Biochemist: The target is an SMI1/KNR4 family protein from Streptomycetaceae, possibly just one domain of it, and the binder is a minibinder of 63 residues.

Target sequence: MIHSKESVAAELDRVRQRPPADSAPPVLAAFTVKVADGESEAYAQRVRHVLSAVLHLARTAEFDDEDLPADEFPDWFTAISTRDGEARQEFSRDGRTAYLDRSGGNPWSLQNWIYRFDPDDDSRGWEFWDIVPVGPSRVHIWVDSWGESFFGSLELLWLLYTAGAAHVEGPEVRKASVWASEVHGR

Starting binder: MTRVEERRIKAARARGLHTRAEMFRADLDDLLAMARFARGSFTGEAAVNFAKRLRKILRRYFG

Predicted structure:
Amino acid sequence: MIHSKESVAAELDRVRQRPPADSAPPVLAAFTVKVADGESEAYAQRVRHVLSAVLHLARTAEFDDEDLPADEFPDWFTAISTRDGEARQEFSRDGRTAYLDRSGGNPWSLQNWIYRFDPDDDSRGWEFWDIVPVGPSRVHIWVDSWGESFFGSLELLWLLYTAGAAHVEGPEVRKASVWASEVHGR
Amino acid sequence: MTRVEERRIKAARARGLHTRAEMFRADLDDLLAMARFARGSFTGEAAVNFAKRLRKILRRYFG
Repeated sequence: MIHSKESVAAELDRVRQRPPADSAPPVLAAFTVKVADGESEAYAQRVRHVLSAVLHLARTAEFDDEDLPADEFPDWFTAISTRDGEARQEFSRDGRTAYLDRSGGNPWSLQNWIYRFDPDDDSRGWEFWDIVPVGPSRVHIWVDSWGESFFGSLELLWLLYTAGAAHVEGPEVRKASVWASEVHGR
Repeated sequence: MTRVEERRIKAARARGLHTRAEMFRADLDDLLAMARFARGSFTGEAAVNFAKRLRKILRRYFG
């Protein structure tokens, strides 16, 4: 098992507060995001908001095949995460289109997306580490993938694109010191 | 059948996938989608992991 209630609680802590450099595993995986509207700080906040909501459920809810409450998710994410997709924001419409074009056309329903965060489900091959705006249109997404350079990440990519990514490159495995230099060594 | 396997089947049915053949194709399409997203960074290590995931899918459906 990759995930546990304990590891998900730690993951949620990292969404809420940047982890210290000395807490990192030896390597992390990085995605590089080009933010379509050039608002990289707002983009990062949208990603953190959705992750905070779903990881709270992953910590506290029973994943027993019933629909889980979705009231803590931002409206733009719940609206776009359906078969038909309701775009409450231009970034989510554009991001949904980009995801579907890149993936070959399978949207997420909200409940299927939420259920990928069940701690007993190994289909999600990553845990959030950090999100770092590194320029006005550029963001790095750092995850712990336990050293894997190719892992289950379609649910992450749905979030990254619908939050406003024009392009997402990666993942690439990097020494954690690269992340630490971005956020602590400046 | 494990709880995760039951949920995988439920998610497939919600997508309109009702046969093993449809589910197999969808798993392959998902693997391809991950490769499409990763193509600019697809290393020799990623190729090994891709092959491992393909083998896992094959074992799920064909033993």

What does the site look like?

Structural biologist: Binder helix 1 lies along acidic target loops carrying D65, D118 and D120. Helix 2 meets a largely hydrophobic surface including the target's Y99, L154, L157 and Y161, while helices 2 and 3 both contact its loop residue F150. All structures and outcomes here are computed, with each effect inferred by comparing predicted interfaces, and none is measured.

Biochemist: Each step is compared with the best design so far, the parent sequence. What do D30Y and A35L do in binder helix 2?

Structural biologist: They give a predicted loss. D30 rests against the target's L154, and tyrosine reaches further, to W108, R116 and E155. However, L35 hardly meets the target's F150, which alanine packs against, and helix 1 loses some contacts. The added bulk may shift the binder, though neither mutation is isolated.

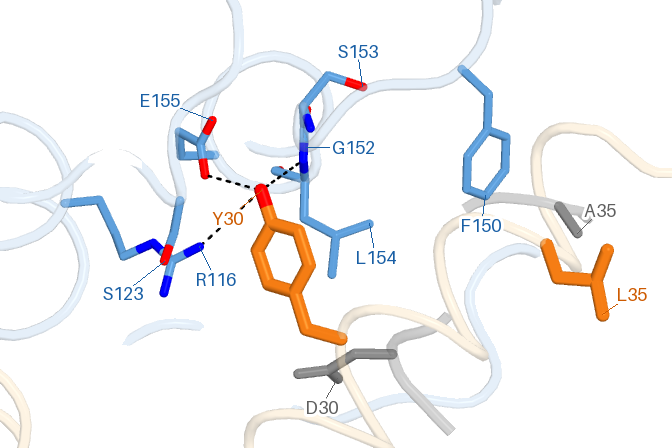
D30Y and A35L near target F150, L154 and E155, with old side chains gray, new ones orange and target residues blue. Each close-up shows one of several predicted models, with close polar atoms joined by dashes; the description keeps to bonds found in a majority of the models.

Biochemist: And G16E, in a binder loop, with D30F?

Structural biologist: Predicted affinity falls sharply. In the parent sequence G16 only grazes the target's R83 and D30 lies against L154, but the variant has no reliable docked position, so contacts cannot explain the loss.

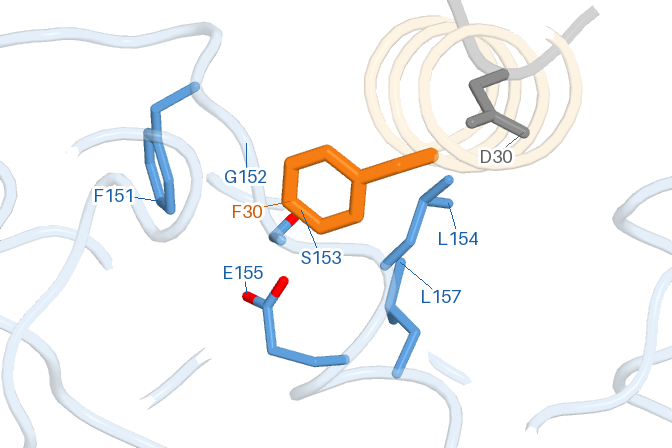
D30F, laid onto the earlier design's pose, near target G152, S153 and L154.

Biochemist: What about S41T, in the loop after helix 2?

Structural biologist: It is predicted to be tolerated, with essentially no change. Threonine keeps serine's hydroxyl, its packing against the target's G170 and its hydrogen bond to the P171 backbone, though the bond to G170 goes. The parent sequence stays.

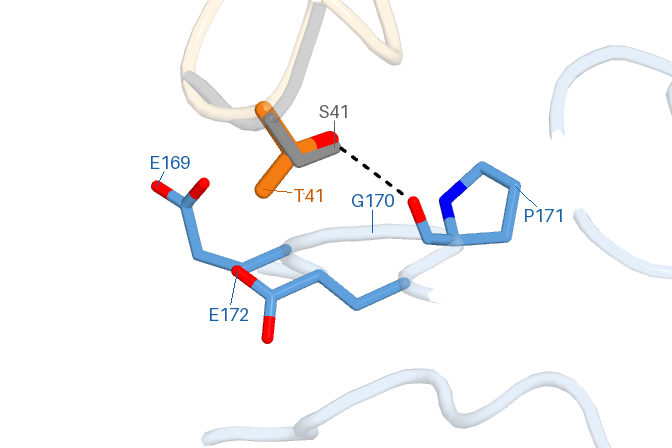
S41T beside target G170 and P171.

Biochemist: How does E6R in helix 1 fare?

Structural biologist: That is a predicted gain. Glutamate makes no lasting target contact, whereas arginine forms a salt bridge with the target's D65. The binder's R7 gives up its bridges to D65 and D118, but trading a negative charge for a positive one plausibly suits these acidic loops. E6R joins the parent sequence.

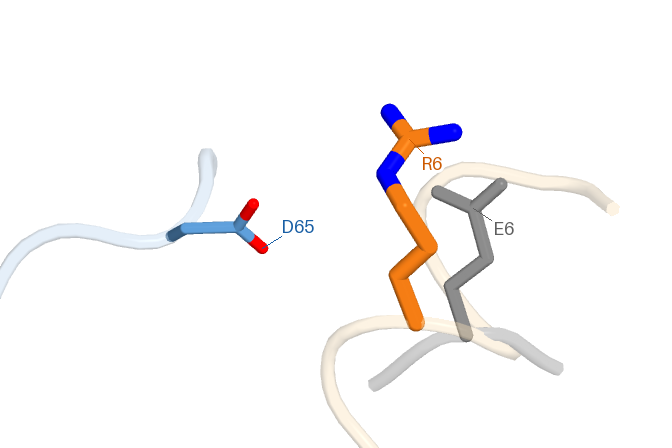
E6R beside target D65.

Biochemist: What happens with A46L and K56I in helix 3?

Structural biologist: The pair is predicted to be damaging. In the parent sequence, A46 packs against the target's F150 and K56 forms a salt bridge with D122. Neither replacement holds a contact, and the binder's F42 also leaves F150. Isoleucine cannot replace the charge, and leucine may fit poorly.

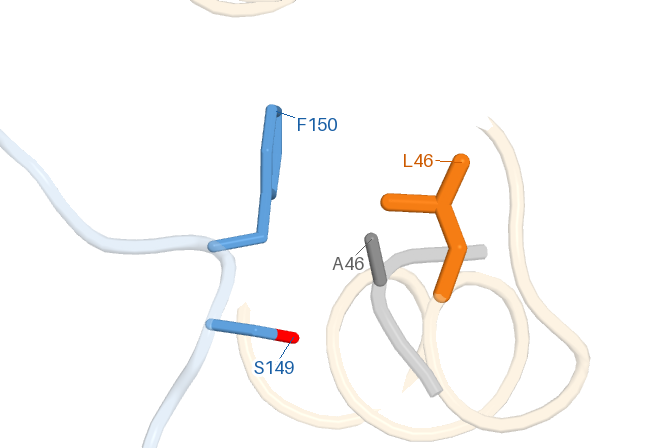
A46L near target S149 and F150.

Biochemist: And S41D?

Structural biologist: Predicted affinity falls steeply. Serine's hydrogen bond to the target's P171 backbone disappears, and aspartate finds no stable partner. A carboxylate cannot donate to a backbone carbonyl as a hydroxyl can, and the target's nearby E169 and E172 may repel it.

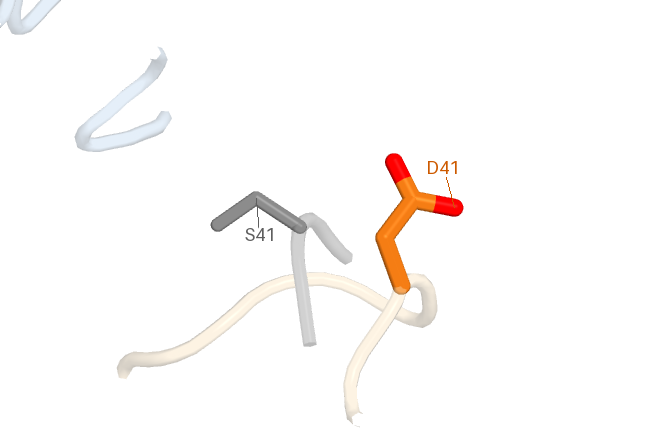
S41D, with the old binder laid onto the new pose and no target residue close enough to draw.

Biochemist: What about K10L in helix 1 with D30S in helix 2?

Structural biologist: Together they bring a predicted loss. K10 hydrogen-bonds to the backbone of the target's D65, while leucine can only rest against that residue. The shorter S30 keeps little of aspartate's contact with L154. Either could account for it.

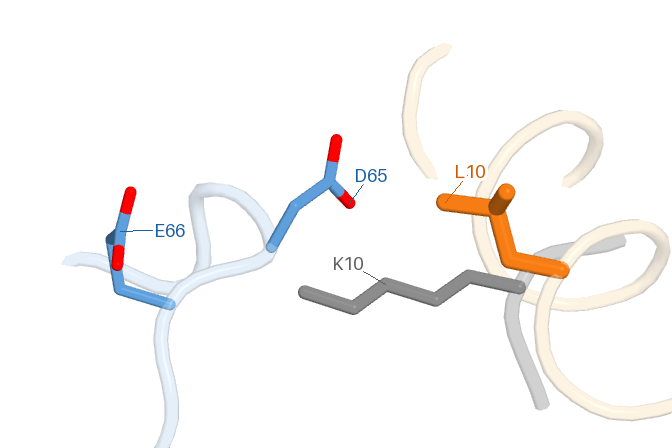
K10L beside target D65 and E66.

Biochemist: How do D29E in helix 2 and S41Q compare?

Structural biologist: Predicted affinity falls. D29 has no regular partner, and glutamate merely brushes the target's N106. Glutamine at 41 loses serine's bond to the P171 backbone and only skims that region, perhaps because it is too long.

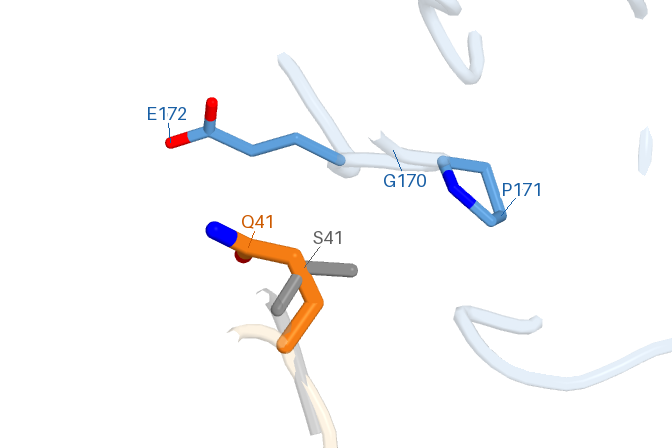
S41Q near target G170, P171 and E172.

Biochemist: And S41T combined with N49Q in helix 3?

Structural biologist: This is predicted to be advantageous. T41 keeps the bond to the target's P171 and adds packing against G170. Q49 retains asparagine's hydrogen bond to E148 and contact with F150, and its longer side chain also lies against E148. S41T alone changed little, which points toward N49Q, but that was before E6R, so the credit is uncertain. Both are carried forward.

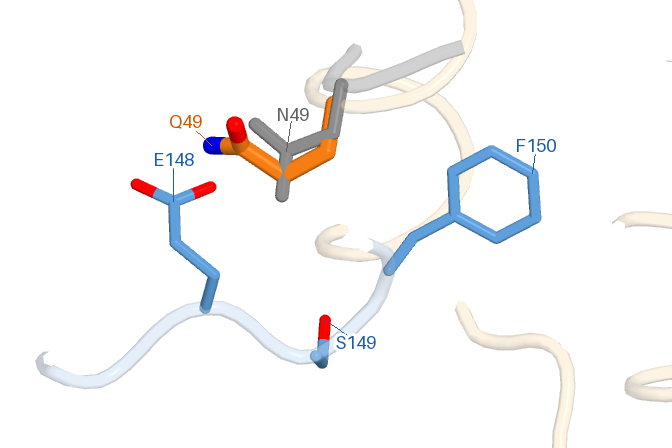
N49Q beside target E148, S149 and F150.

Biochemist: What do A14E in helix 1 and D29R do?

Structural biologist: They are predicted to be tolerated, leaving affinity about level. The backbone bond from A14 to the target's R83 goes, as does that from the binder's A11 to N112, and E14 hardly reaches N112. Position 29 stays unengaged with either charge. Those backbone bonds may contribute little. Neither mutation is kept.

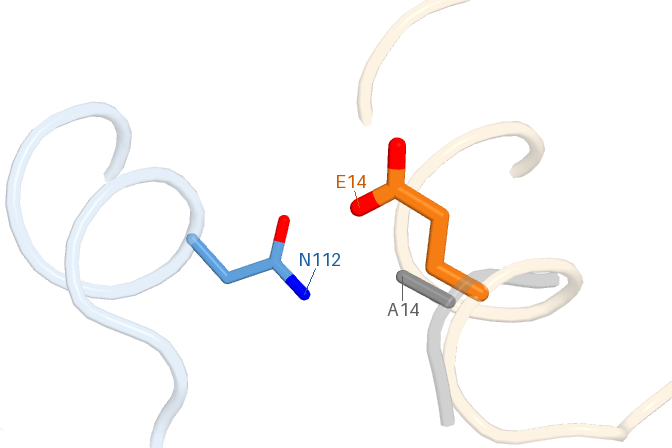
A14E near target N112.

Biochemist: What about F37S in helix 2 with E45N in helix 3?

Structural biologist: The predicted loss is large. F37 nestles among the target's Y99, R102, S103, L154, L157 and Y161. Serine gives up that packing and hydrogen-bonds to the G170 backbone, while N45 turns a marginal contact with S149 into a hydrogen bond. These polar contacts apparently cannot replace a buried ring.

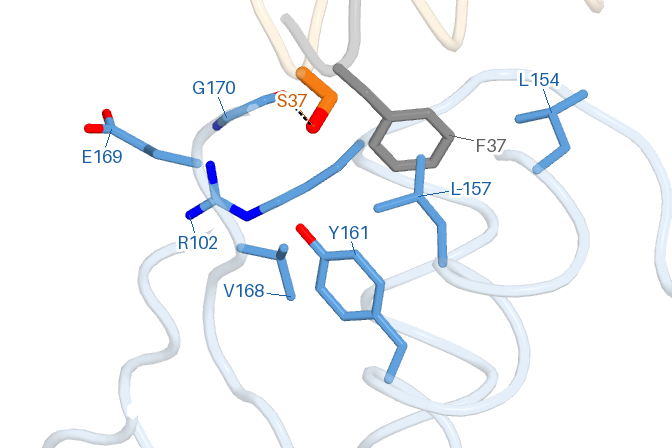
F37S near target R102, L157, Y161 and G170.

Biochemist: And R7K in helix 1 with F37W?

Structural biologist: Predicted affinity drops a long way. Tryptophan keeps most of phenylalanine's neighbours but loses the target's L154. Lysine loses arginine's packing against Y115, and the binder's R3 lets go of F63 and D118. With two regions disturbed, the blame cannot be assigned.

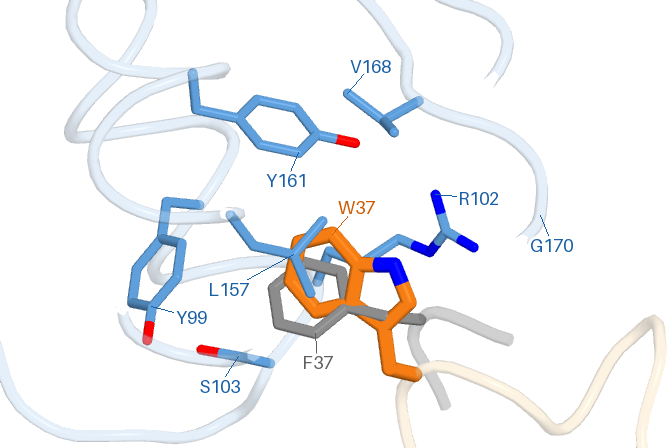
F37W among target Y99, R102, L157 and Y161.

Biochemist: How about F37E with the loop mutation F42L?

Structural biologist: That is predicted to be severely damaging. No dependable pose emerges, so the new contacts are unknown. One ring had filled the pocket by the target's L157 and the other had lain against F150. Burying a carboxylate in that pocket would presumably be costly.

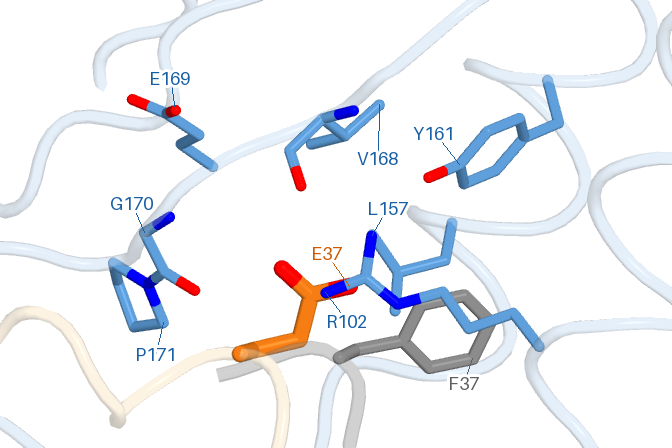
F37E near target R102, L157 and Y161.

Biochemist: What follows from L31I in helix 2 and Q49T?

Structural biologist: A predicted loss. I31 still meets the target's F150, as leucine does. T49 keeps the hydrogen bond to E148 but lacks glutamine's packing against it, and the binder's A38 slips off F150. Shorter reach may matter, and both new residues are beta-branched, which helices tend to disfavor.

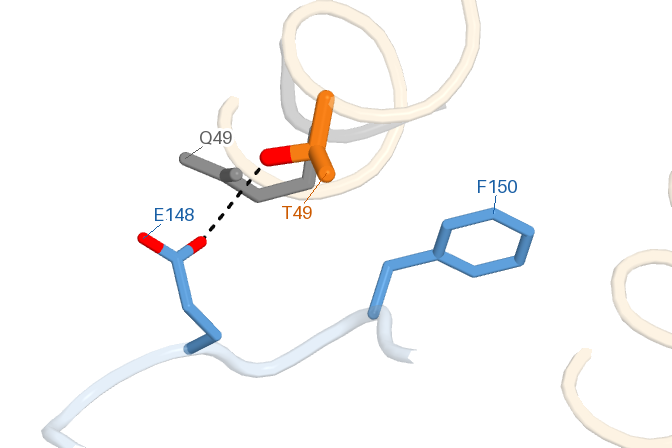
Q49T beside target E148 and F150.

Biochemist: And A33V with F37Y, both in helix 2?

Structural biologist: Predicted affinity falls heavily. Valine keeps alanine's contacts with the target's S103 and L154, but tyrosine retains only R102 and L157 from phenylalanine's pocket. The binder's R36 and Q49 also lose hydrogen bonds. The extra hydroxyl may keep the ring from seating, although valine could contribute.

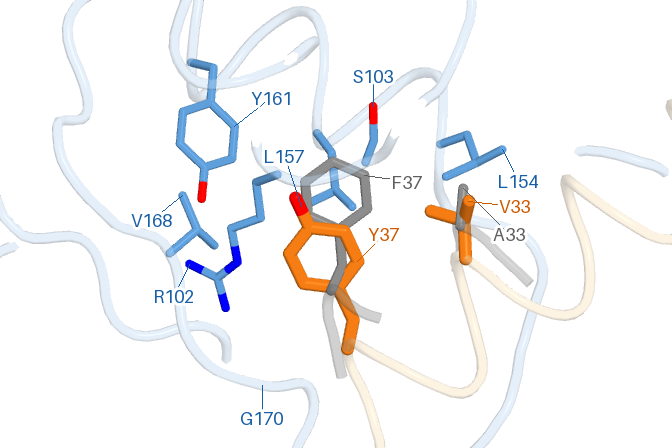
F37Y and A33V near target R102, S103, L154 and L157.

Biochemist: What about F37W with R53M in helix 3?

Structural biologist: It gives a large predicted loss. Here tryptophan touches the same target residues as phenylalanine, while methionine keeps arginine's contact with F150 but loses F151. The binder's T41 shifts off G170, and its E45 approaches the like-charged E148. The bigger ring may displace its surroundings, but the contacts do not clearly explain so large a drop.

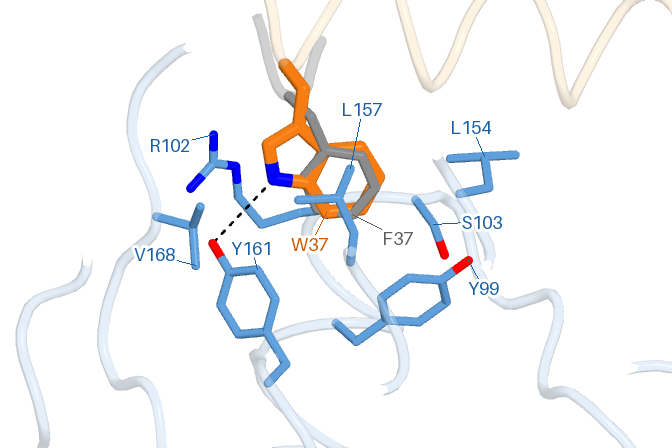
F37W among target Y99, L154, L157 and Y161.

Biochemist: And M34E in helix 2 with A46S in helix 3?

Structural biologist: Predicted affinity rises. E34 preserves methionine's packing against the target's F150, G152 and L154, and adds hydrogen bonds to the backbone of S153 and L154, probably by accepting from their amide groups. S46 hydrogen-bonds to S149, which alanine scarcely reaches, and the binder's R53 gains a bond to the F151 backbone. Both mutations are kept, and their shares cannot be separated.

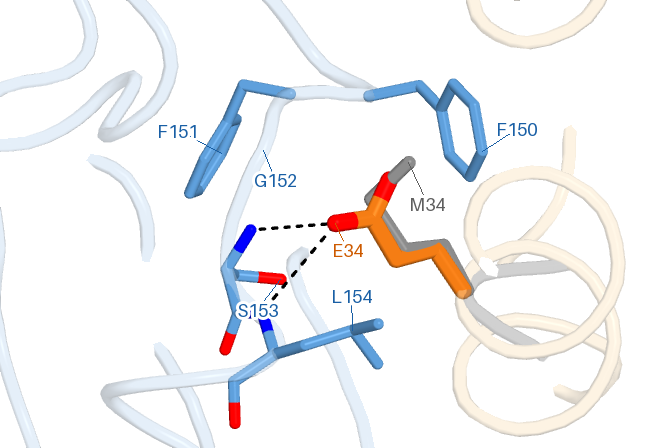
M34E beside target F150, G152, S153 and L154.

Biochemist: Which design comes out best overall?

Structural biologist: The one carrying E6R, M34E, S41T, A46S and N49Q. Its predicted affinity is far above that of the start, and its interface is modelled with confidence.

Final binder: MTRVERRRIKAARARGLHTRAEMFRADLDDLLAEARFARGTFTGESAVQFAKRLRKILRRYFG

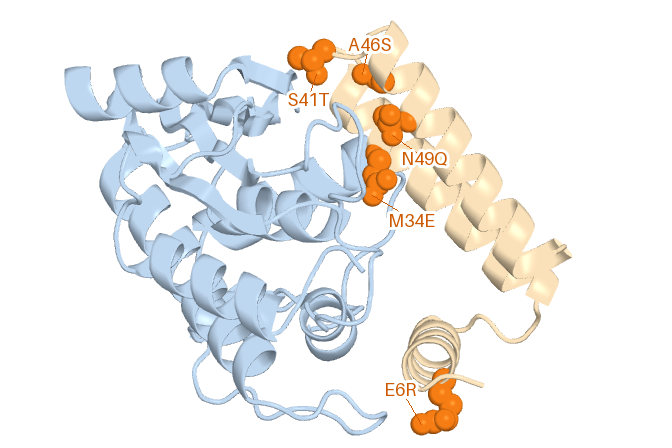
The final complex, with the target pale blue, the binder pale orange and side chains that differ from the start as orange spheres.

Biochemist: So what does this target want from a binder?

Structural biologist: The predictions favor phenylalanine at binder position 37, in the pocket lined by the target's Y99, L157 and Y161. Every variant replacing it does far worse, though each carries a second mutation. They also favor enclosing the target's F150 with the binder's L31, A35, A38, F42, F50 and R53, and facing the acidic loops with basic residues, including R3, R6, R7 and K10.

Around that core, they favor polar groups that reach a partner: glutamate at 34 for the target's S153 and L154 backbone, serine or threonine at 41 for P171, serine at 46 for S149 and glutamine at 49 for E148. The clearest thing to avoid is aspartate at 41. On the weaker evidence of paired mutations, the predictions also disfavor glutamine there, aromatic rings at 30, leucine at 35 or 46, and removing the positive charge at 10, 53 or 56.